# A nanobody against a CARD domain-containing protein: reading the interface one variant at a time

The target is a CARD domain-containing protein from Caenogastropoda, possibly a single domain of the full protein. The binder is a nanobody, an antibody fragment that recognizes its partner mainly through three loops, CDR1, CDR2 and CDR3. Residues in both are numbered sequentially along the chains shown, not by an antibody scheme.

Target sequence: MAGTGVWIRLLERHRARLTKDPDMNRVVPKLIKRGFFSNVEERQLASVPDASERTDLVLDKLSRDPDAFRGFCMTLEECAPHLLTELLFDRGGKNSFTF

Starting binder sequence: DVQLVESGGGLVQAGGSLRLSCAASGFTFISYAMYWGRQAPGKGREWVSGIGTSGGNPAYASSVKGRFTISRDNAKNTLYLQMNNLKPEDTALYYCVKIELYWNENGQFLKVYIYWGQGTQVTVSS

Co-folded model of the target and the binder:
């Protein structure tokens, strides 16, 4: 409920950038394999032919599911670490923050 | 506990090269992506490069792409940045960076901790 709002602003700030980033073509399949998506959600994603639209739906899932968002950050760390820094370094050079 | 010790900086003429090293300790190095950041005089900190846990998927800021190469040696717990064709605008204090992500059990928030080394100075003269 209320706790999911903290990183929603982070995702919304970067949504356009993420949906158009070709590195997300590598990130999204790895994230799905981590098991945070139901069979219904996976079929929904599979029915969308456009990669940007699929990523957009994935970001919607991340906004409402904190475990999926955690998986996303781990996936970025594994295979697209620059995206993680773009999300986090915008925080004014602070050494710690809460989302 | 987390220690990040950078070395290899110095004074070099434009067009020259330097190789930076970062000795990491106090955590399981192979389990974390590693990054280089820098801070030029009078500017904020900026991301330079990052590399995944197995050394795959290196990435670079557009200003350094094609000139800098990030690498890691997981057996030695060491991160590297090879900097070629250096320009005066590359002058900065260069930092080794580790990001720690903590997930609260209540699911309310994600805590992020960013660890910076003390930095190694790179000065590029014309």
């Amino acid at each position: 409920m209320a706790g999911t709002g903290v990183w929603i602003r982070l995702l919304e700030r970067h949504r356009a950038r993420l949906t158009k980033d070709p590195d997300m073509n590598r990130v999204v399949p790895k994230l799905i394999k981590r098991g945070f998506f139901s069979n219904v959600e996976e079929r929904q994603l599979a029915s969308v032919p456009d990669a940007s639209e699929r990523t957009d739906l994935v970001l919607d899932k991340l906004s409402r599911d904190p475990d999926a968002f955690r998986g996303f950050c781990m996936t970025l760390e594994e295979c697209a670490p620059h995206l993680l820094t773009e999300l986090l370094f915008d925080r004014g050079g602070k050494n710690s923050f809460t989302f | 506990d987390v220690q990040l010790v950078e070395s290899g900086g110095g004074l070099v003429q434009a067009g020259g090269s330097l190789r930076l090293s970062c000795a990491a300790s106090g955590f399981t190095f192979i389990s974390y992506a590693m990054y280089w950041g820098r801070q030029a005089p009078g500017k904020g900190r900026e991301w330079v490069s990052g590399i995944g846990t197995s050394g795959g998927n290196p990435a670079y800021a557009s200003s350094v792409k094609g000139r800098f190469t990030i690498s890691r040696d997981n057996a030695k717990n060491t991160l590297y940045l090879q900097m070629n064709n250096l320009k005066p605008e590359d002058t900065a204090l260069y930092y080794c960076v580790k990001i720690e992500l903590y997930w609260n059990e209540n699911g309310q928030f994600l805590k992020v901790y960013i660890y910076w080394g003390q930095g190694t100075q790179v000065t590029v003269s014309s």

The site discussed here is mostly helical. Its greasy part includes Val6, Trp7, Leu10, Pro66, Phe69, Cys73, Pro81, Leu84, Leu88 and Phe89, joined by Phe97 and Phe99 from a loop. Polar and charged groups lie among them: Arg26, Arg70, Glu77, Glu78, His82, Thr85 and Thr98.

Structures and outcomes alike were computed, not measured: each effect came from comparing how a structure prediction model rated the interfaces. Each variant carried two swaps and was compared with the best design so far. The starting binder had no dependable predicted placement on the target, so its contacts could not be assigned.

## Alanine 59 to leucine, with phenylalanine 109 to isoleucine

Ala59 is a small CDR2 residue, and Phe109 is an aromatic one in CDR3. Neither had a contact that could be trusted. Introduced into the binder, the two swaps gave a predicted affinity that was compromised, and neither was kept. The new side chains had no reliable placement either. Extra bulk at position 59 may have been unwelcome, but the pair cannot be separated.

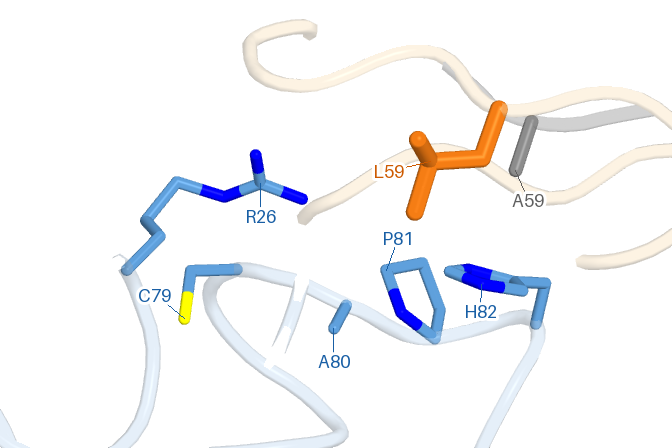
Alanine 59 to leucine, with the old side chain in gray, the new one in orange and the target's Arg26, Cys79, Ala80, Pro81 and His82 in blue. Here and below, any dashes link polar atoms that lie close in one sampled model; the text goes by what most predictions agree on, which may be fewer bonds.

## Tyrosine 35 to histidine, with leucine 101 to tyrosine

Tyr35 belongs to CDR1 and Leu101 to CDR3; the contacts of both were still unknown. Following these swaps, the binder was predicted to bind about as tightly as the best design so far, which stayed unchanged. With no dependable pose before or after, the model offered no contact to explain why two sizeable changes in polarity mattered so little.

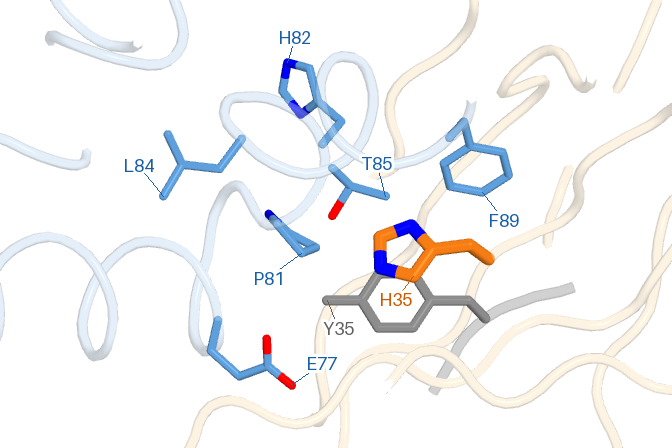
Tyrosine 35 to histidine, near the target's Glu77, Pro81, His82, Leu84, Thr85 and Phe89.

## Tyrosine 35 to phenylalanine, with valine 112 to leucine

The first swap removes only the hydroxyl of Tyr35; the second lengthens a greasy CDR3 side chain. Neither old residue had an assignable contact. The outcome was a binder likely looser than the best design so far, and both swaps were dropped. The new residues could not be placed with confidence. The longer leucine may have crowded its surroundings, though the lost hydroxyl could equally be responsible.

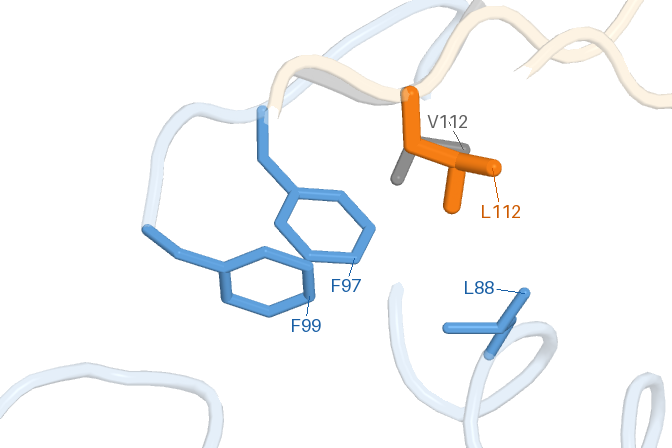
Valine 112 to leucine, near the target's Leu88, Phe97 and Phe99.

## Glycine 52 to isoleucine, with lysine 111 to arginine

Gly52, in CDR2, has no side chain, while Lys111, in CDR3, is positively charged and stays so as arginine. Their contacts were unresolved. Introduced together, the swaps gave a predicted affinity that was compromised, so the earlier sequence stood. No trustworthy contacts appeared. A branched side chain where there had been none is the more drastic change and a plausible cause.

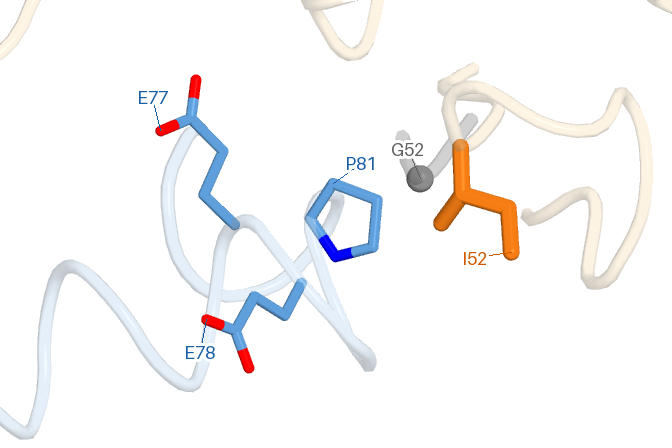
Glycine 52 to isoleucine, near the target's Glu77, Glu78 and Pro81.

## Tyrosine 32 to phenylalanine, with alanine 59 to valine

Tyr32, in CDR1, lost its hydroxyl, and Ala59 grew again, this time only to valine. What either had touched was uncertain. Following the swaps, the binder was predicted to bind less tightly, and neither was carried forward. The pose remained unreliable. The result is compatible with a preference for a small residue at 59, but does not isolate it.

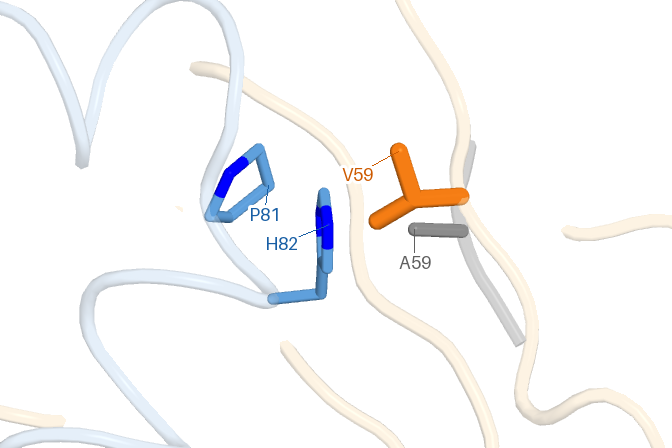
Alanine 59 to valine, near the target's Pro81 and His82.

## Tyrosine 35 to leucine, with phenylalanine 109 to glycine

Both swaps remove an aromatic ring, one from CDR1 and one from CDR3, and again the old contacts were undefined. The variant was a binder likely on par with the best design so far, which was retained. Still without a dependable pose, the model gave no structural reason for this tolerance, so it says little about either position in a well-placed complex.

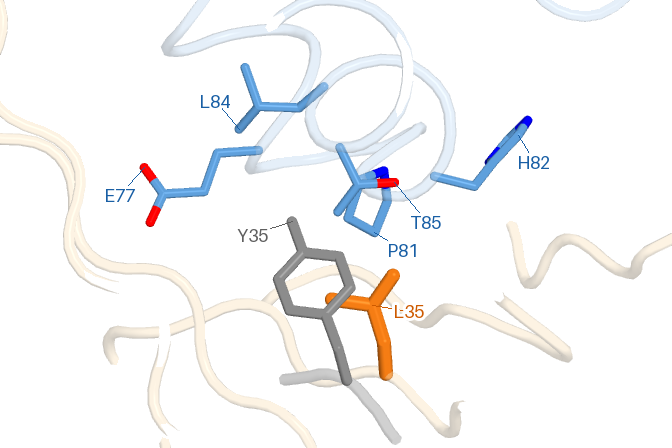
Tyrosine 35 to leucine, near the target's Glu77, Pro81, His82, Leu84 and Thr85.

## Serine 54 to aspartate, with glutamine 108 to phenylalanine

Ser54 is a small polar residue in CDR2, and Gln108 a longer polar one in CDR3; neither had a known contact. Introduced into the binder, the pair gave a predicted affinity that was greatly improved, and both swaps were carried forward. Now Phe108 lay against the target's Pro66, while Asp54 made only slight contact with Glu78. A greasy ring suits proline better than an amide does, which may account for part of the gain. Asp54 and Glu78 are both acidic, so charge does not explain its share.

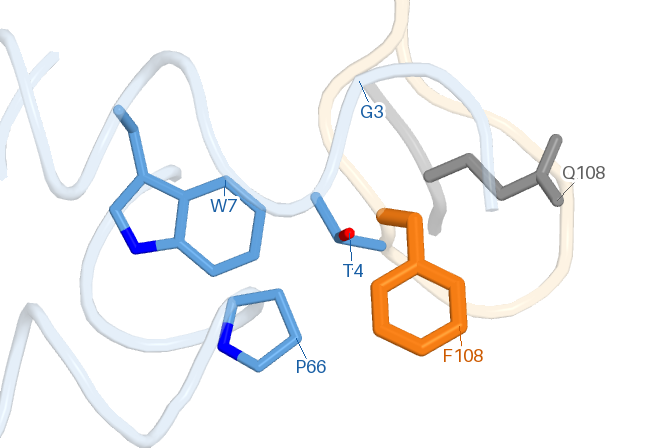
Glutamine 108 to phenylalanine, near the target's Gly3, Thr4, Trp7 and Pro66.

## Aspartate 54 to lysine, with lysine 111 to valine

Asp54 grazed the target's Glu78, and Lys111 made no lasting contact. Following these swaps, the binder was predicted to bind far less tightly, and Asp54 and Lys111 both stayed. The dependable pose was gone. Lysine should attract Glu78 by charge, so a simple pairing of opposite charges does not predict what happened here, and the contacts supply no clear alternative.

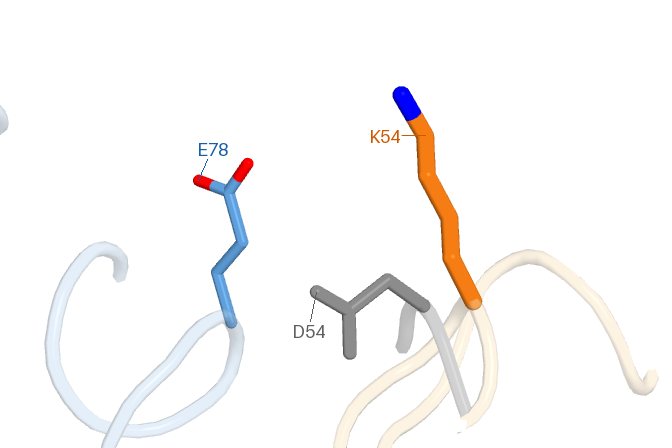
Aspartate 54 to lysine, near the target's Glu78.

## Glycine 52 to leucine, with phenylalanine 108 to tryptophan

Gly52 lightly touched the target's Glu77, Glu78 and Pro81, while Phe108 rested on Pro66. The outcome was a binder likely looser than the best design so far, and neither swap was kept. Leu52 reached Pro81, but the pose shifted: Trp108 left Pro66 for a hydrogen bond from its backbone to Arg70, and contacts by Ala33 and Thr53 with Glu77 and by Asn57 with Arg26 were lost. The added bulk may have forced the shift.

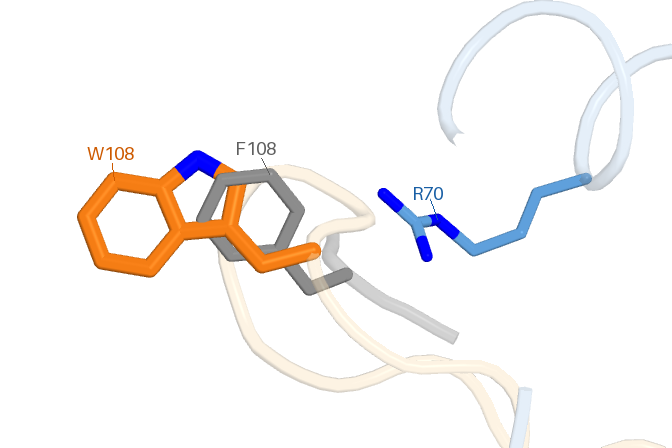
Phenylalanine 108 to tryptophan, with the old binder laid onto the new pose, near the target's Arg70.

## Alanine 33 to arginine, with leucine 110 to methionine

Ala33, in CDR1, hydrogen-bonded to the target's Glu77 through its backbone and lay against Glu77 and Pro81. Leu110, in CDR3, had no lasting contact. Introduced together, the swaps gave a predicted affinity that was compromised, and both were set aside. Arg33 formed a salt bridge with Glu77, and Met110 met Cys73 and Phe99, but in a different pose. The new charge pair apparently did not repay the loss of the earlier arrangement.

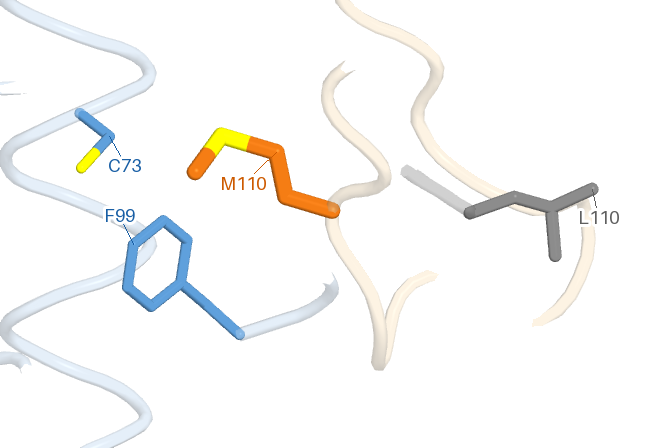
Leucine 110 to methionine, with the old binder laid onto the new pose, near the target's Cys73 and Phe99.

## Leucine 101 to isoleucine, with tryptophan 103 to phenylalanine

Both CDR3 residues sat on greasy ground: Leu101 against the target's Cys73, and Trp103 against Phe69, Arg70 and Cys73. Following the swaps, the binder was predicted to bind more tightly, and both became part of the best design so far. Ile101 now met Leu84 and Leu88 as well as Cys73, while Phe103 kept Phe69 and Arg70 but let go of Cys73. The wider greasy contact of Ile101 is a likely contributor, though the smaller ring at 103 may also have helped.

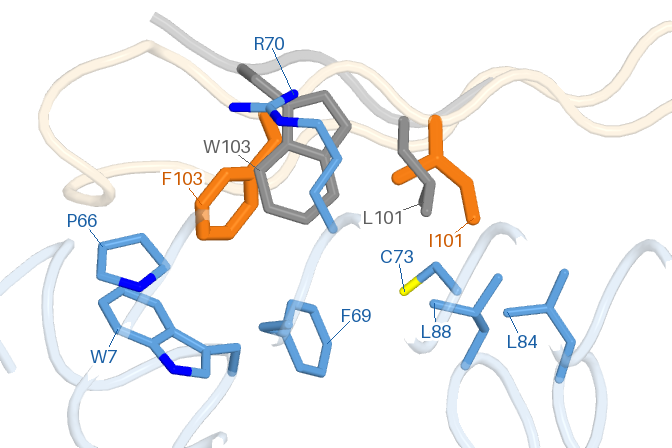
Tryptophan 103 to phenylalanine and leucine 101 to isoleucine, near the target's Trp7, Pro66, Phe69, Arg70, Cys73, Leu84 and Leu88.

## Tyrosine 32 to phenylalanine, with threonine 53 to valine

Tyr32 only brushed the target's Glu77. Thr53, in CDR2, was joined to Glu77 and Glu78 by hydrogen bonds between the two backbones. The variant was a binder likely much looser than the best design so far, and neither swap was adopted. No dependable pose survived. Both swaps remove a hydroxyl beside acidic residues, which may matter, but Thr53's recorded hydrogen bonds did not involve its side chain.

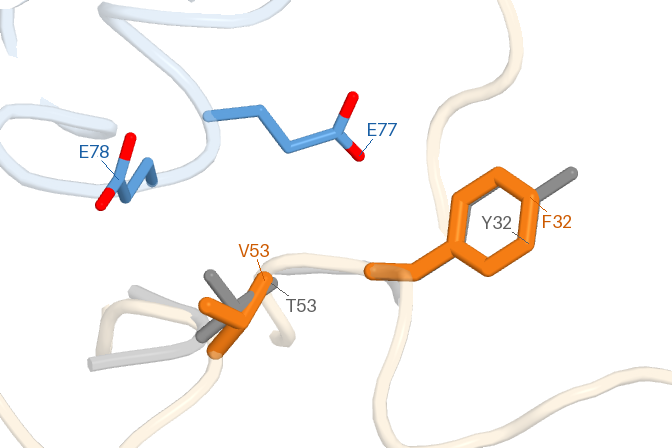
Threonine 53 to valine and tyrosine 32 to phenylalanine, with the variant laid onto the earlier design's pose, near the target's Glu77 and Glu78.

## Glycine 50 to methionine, with asparagine 106 to glycine

Gly50, in CDR2, made light contact with the target's Pro81, and Asn106, in CDR3, with Pro66. Introduced into the binder, the swaps gave a predicted affinity that was severely compromised, and the earlier residues remained. Met50 covered Pro81, His82 and Thr85, yet Tyr35 lost its hydrogen bond to the backbone of Pro81 and Trp47 lost Phe99. Gly106 touched nothing lastingly. The long methionine probably displaced better-placed neighbors.

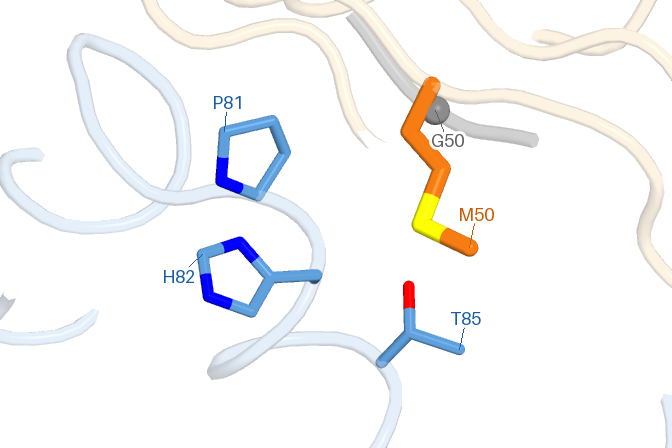
Glycine 50 to methionine, near the target's Pro81, His82 and Thr85.

## Isoleucine 51 to valine, with glycine 52 to valine

These CDR2 neighbors made only light contacts, Ile51 with the target's Pro81 and Gly52 with Glu77, Glu78 and Pro81. Following the swaps, the binder was predicted to bind far less tightly, and neither went forward. The reliable pose disappeared. Trimming Ile51 is a modest change; adding a branched side chain at 52, close to the target, is the likelier source of trouble.

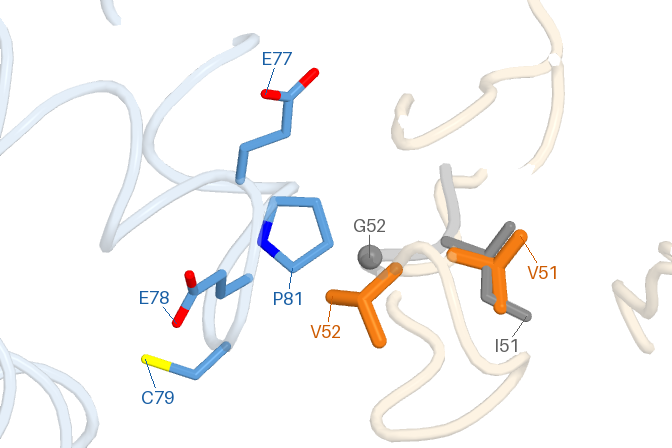
Glycine 52 to valine and isoleucine 51 to valine, near the target's Glu77, Glu78, Cys79 and Pro81.

## Leucine 110 to valine, with valine 112 to alanine

Both swaps shorten greasy CDR3 residues. Leu110 had lain against the target's Phe69, and Val112 against Leu88 and Phe89. The outcome was a binder likely tighter than the best design so far, and both swaps were kept. Val110 lost its lasting contact and Ala112 kept only Phe89, but Phe103 gained Cys73 and Phe108 met Trp7 and Pro66. The smaller side chains may have let these rings settle more closely.

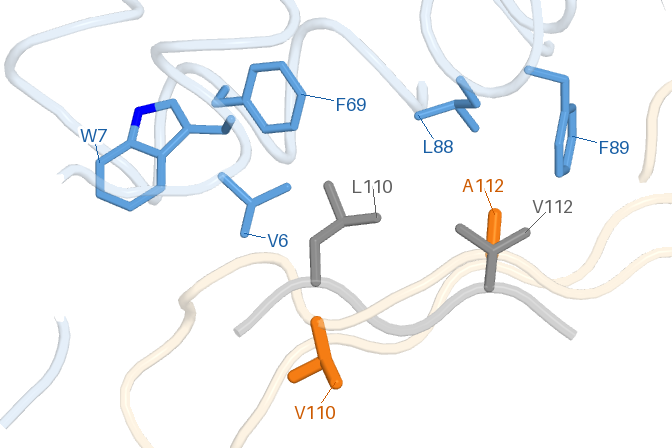
Valine 112 to alanine and leucine 110 to valine, near the target's Val6, Trp7, Phe69, Leu88 and Phe89.

## Asparagine 57 to alanine, with glutamate 105 to phenylalanine

Asn57, in CDR2, lay against the target's Arg26, while Glu105, in CDR3, had no lasting contact. Introduced together, the swaps gave a predicted affinity that was severely compromised, and neither was retained. Phe105 met Pro66 and Arg70, and Ala57 met Cys79, but the pose shifted. Thr53 lost its backbone hydrogen bonds with Glu77 and Glu78, and Trp47 lost Phe97. Losing the polar side chain beside Arg26 may have contributed.

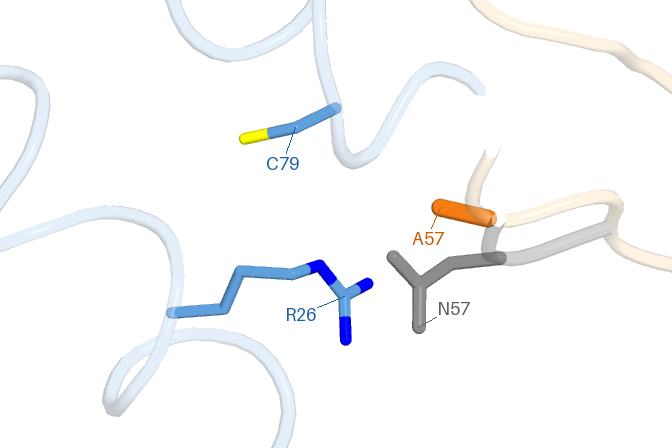
Asparagine 57 to alanine, near the target's Arg26 and Cys79.

## Glutamate 105 to phenylalanine, with isoleucine 114 to alanine

Glu105 still had no lasting contact; Ile114, also in CDR3, lay against the target's Phe89 and Phe99. Following the swaps, the binder was predicted to bind more tightly, and both were carried forward. Phe105 made no lasting contact either, and Ala114 touched Phe89 and Phe99 only lightly. Trp47, however, gained packing and a hydrogen bond with Thr85. The smaller residue at 114 may have made room for this, but the contacts do not settle the matter.

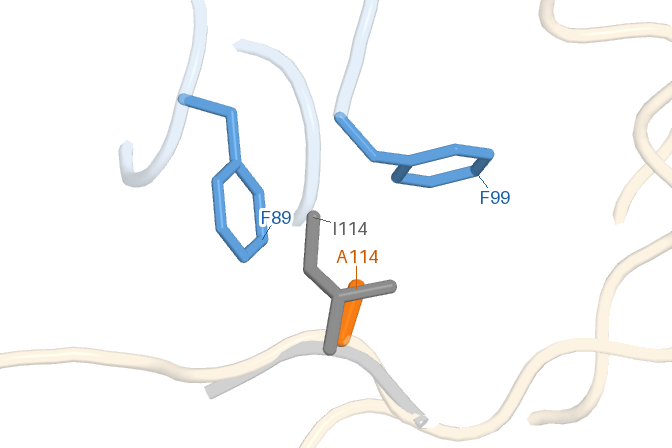
Isoleucine 114 to alanine, near the target's Phe89 and Phe99.

## Tyrosine 35 to serine, with aspartate 54 to arginine

Tyr35 hydrogen-bonded to the backbone of the target's Pro81 and lay against Pro81, Thr85 and Phe99. Asp54 shared a backbone-to-backbone hydrogen bond with Glu78 and lay against Glu78 and Cys79. The variant was a binder likely much looser than the best design so far, and both swaps were rejected. The dependable pose was lost. Serine is too small to replace tyrosine's broad ring, a plausible reason, though Arg54 may share the blame.

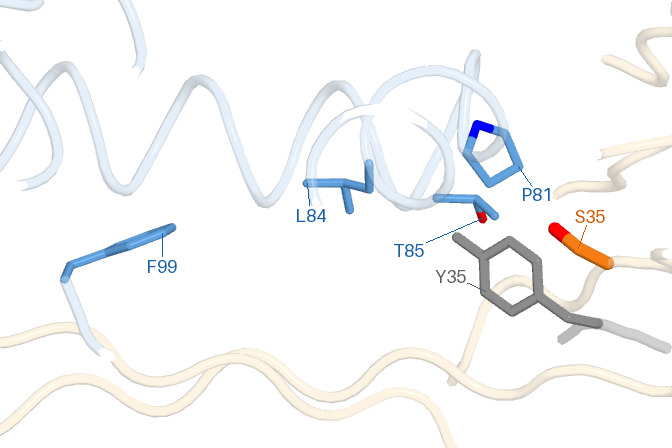
Tyrosine 35 to serine, near the target's Pro81, Leu84, Thr85 and Phe99.

## The final design

The overall best was the variant that brought in Phe105 and Ala114, on top of Asp54, Ile101, Phe103, Phe108, Val110 and Ala112. It was predicted to bind far better than the starting binder, with a confident interface.

Final binder sequence: DVQLVESGGGLVQAGGSLRLSCAASGFTFISYAMYWGRQAPGKGREWVSGIGTDGGNPAYASSVKGRFTISRDNAKNTLYLQMNNLKPEDTALYYCVKIEIYFNFNGFFVKAYAYWGQGTQVTVSS

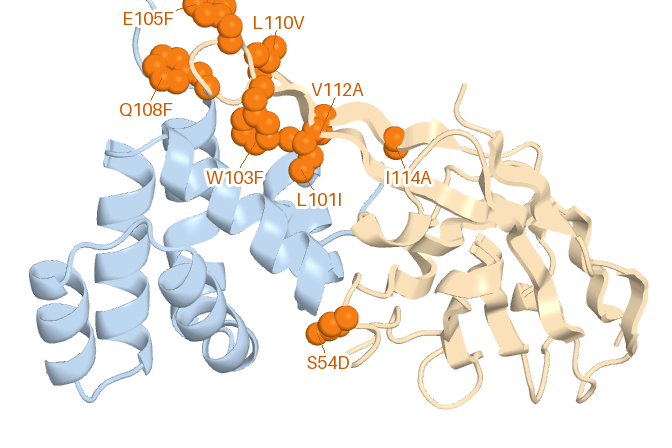
The whole final complex, with the target in pale blue, the binder in pale orange and the side chains that differ from the start as orange spheres.

## What this target wants from a binder

The predictions favor a greasy, largely aromatic CDR3. In the final model, Phe108 covers the target's Trp7 and Pro66; Phe103 covers Phe69, Arg70 and Cys73; Phe109 reaches Val6, Leu10, Phe69 and Leu88; and Ile101 meets Cys73, Leu84 and Leu88. Bigger is not always better: tryptophan at 108 came with a looser predicted binder, while the move from tryptophan to phenylalanine at 103 was part of a gain. Small residues at 112 and 114 also accompanied gains, whereas leucine at 112 accompanied a loss.

Around Glu77, Glu78 and Pro81, the predictions favor close backbone contact from compact loops. Ala33, Thr53 and Asp54 supply backbone hydrogen bonds, and Asn57 adds a polar partner for Arg26. Tyr35 and Trp47 combine aromatic surface with hydrogen bonding near Pro81, Thr85 and the Phe97 to Phe99 loop. The case for Tyr35 rests on the final model and the loss that accompanied serine; its earlier replacements were judged without a dependable pose.

The clearest caution is against bulk in CDR2. Isoleucine, leucine and valine at Gly52 all came with looser predicted binding, as did methionine at Gly50 and both larger residues at Ala59. Positive charge at 54 also fared badly twice, despite nearby Glu78, so matching charges on paper is a poor guide there. Because every swap arrived with a partner, these remain preferences to test singly, not settled rules.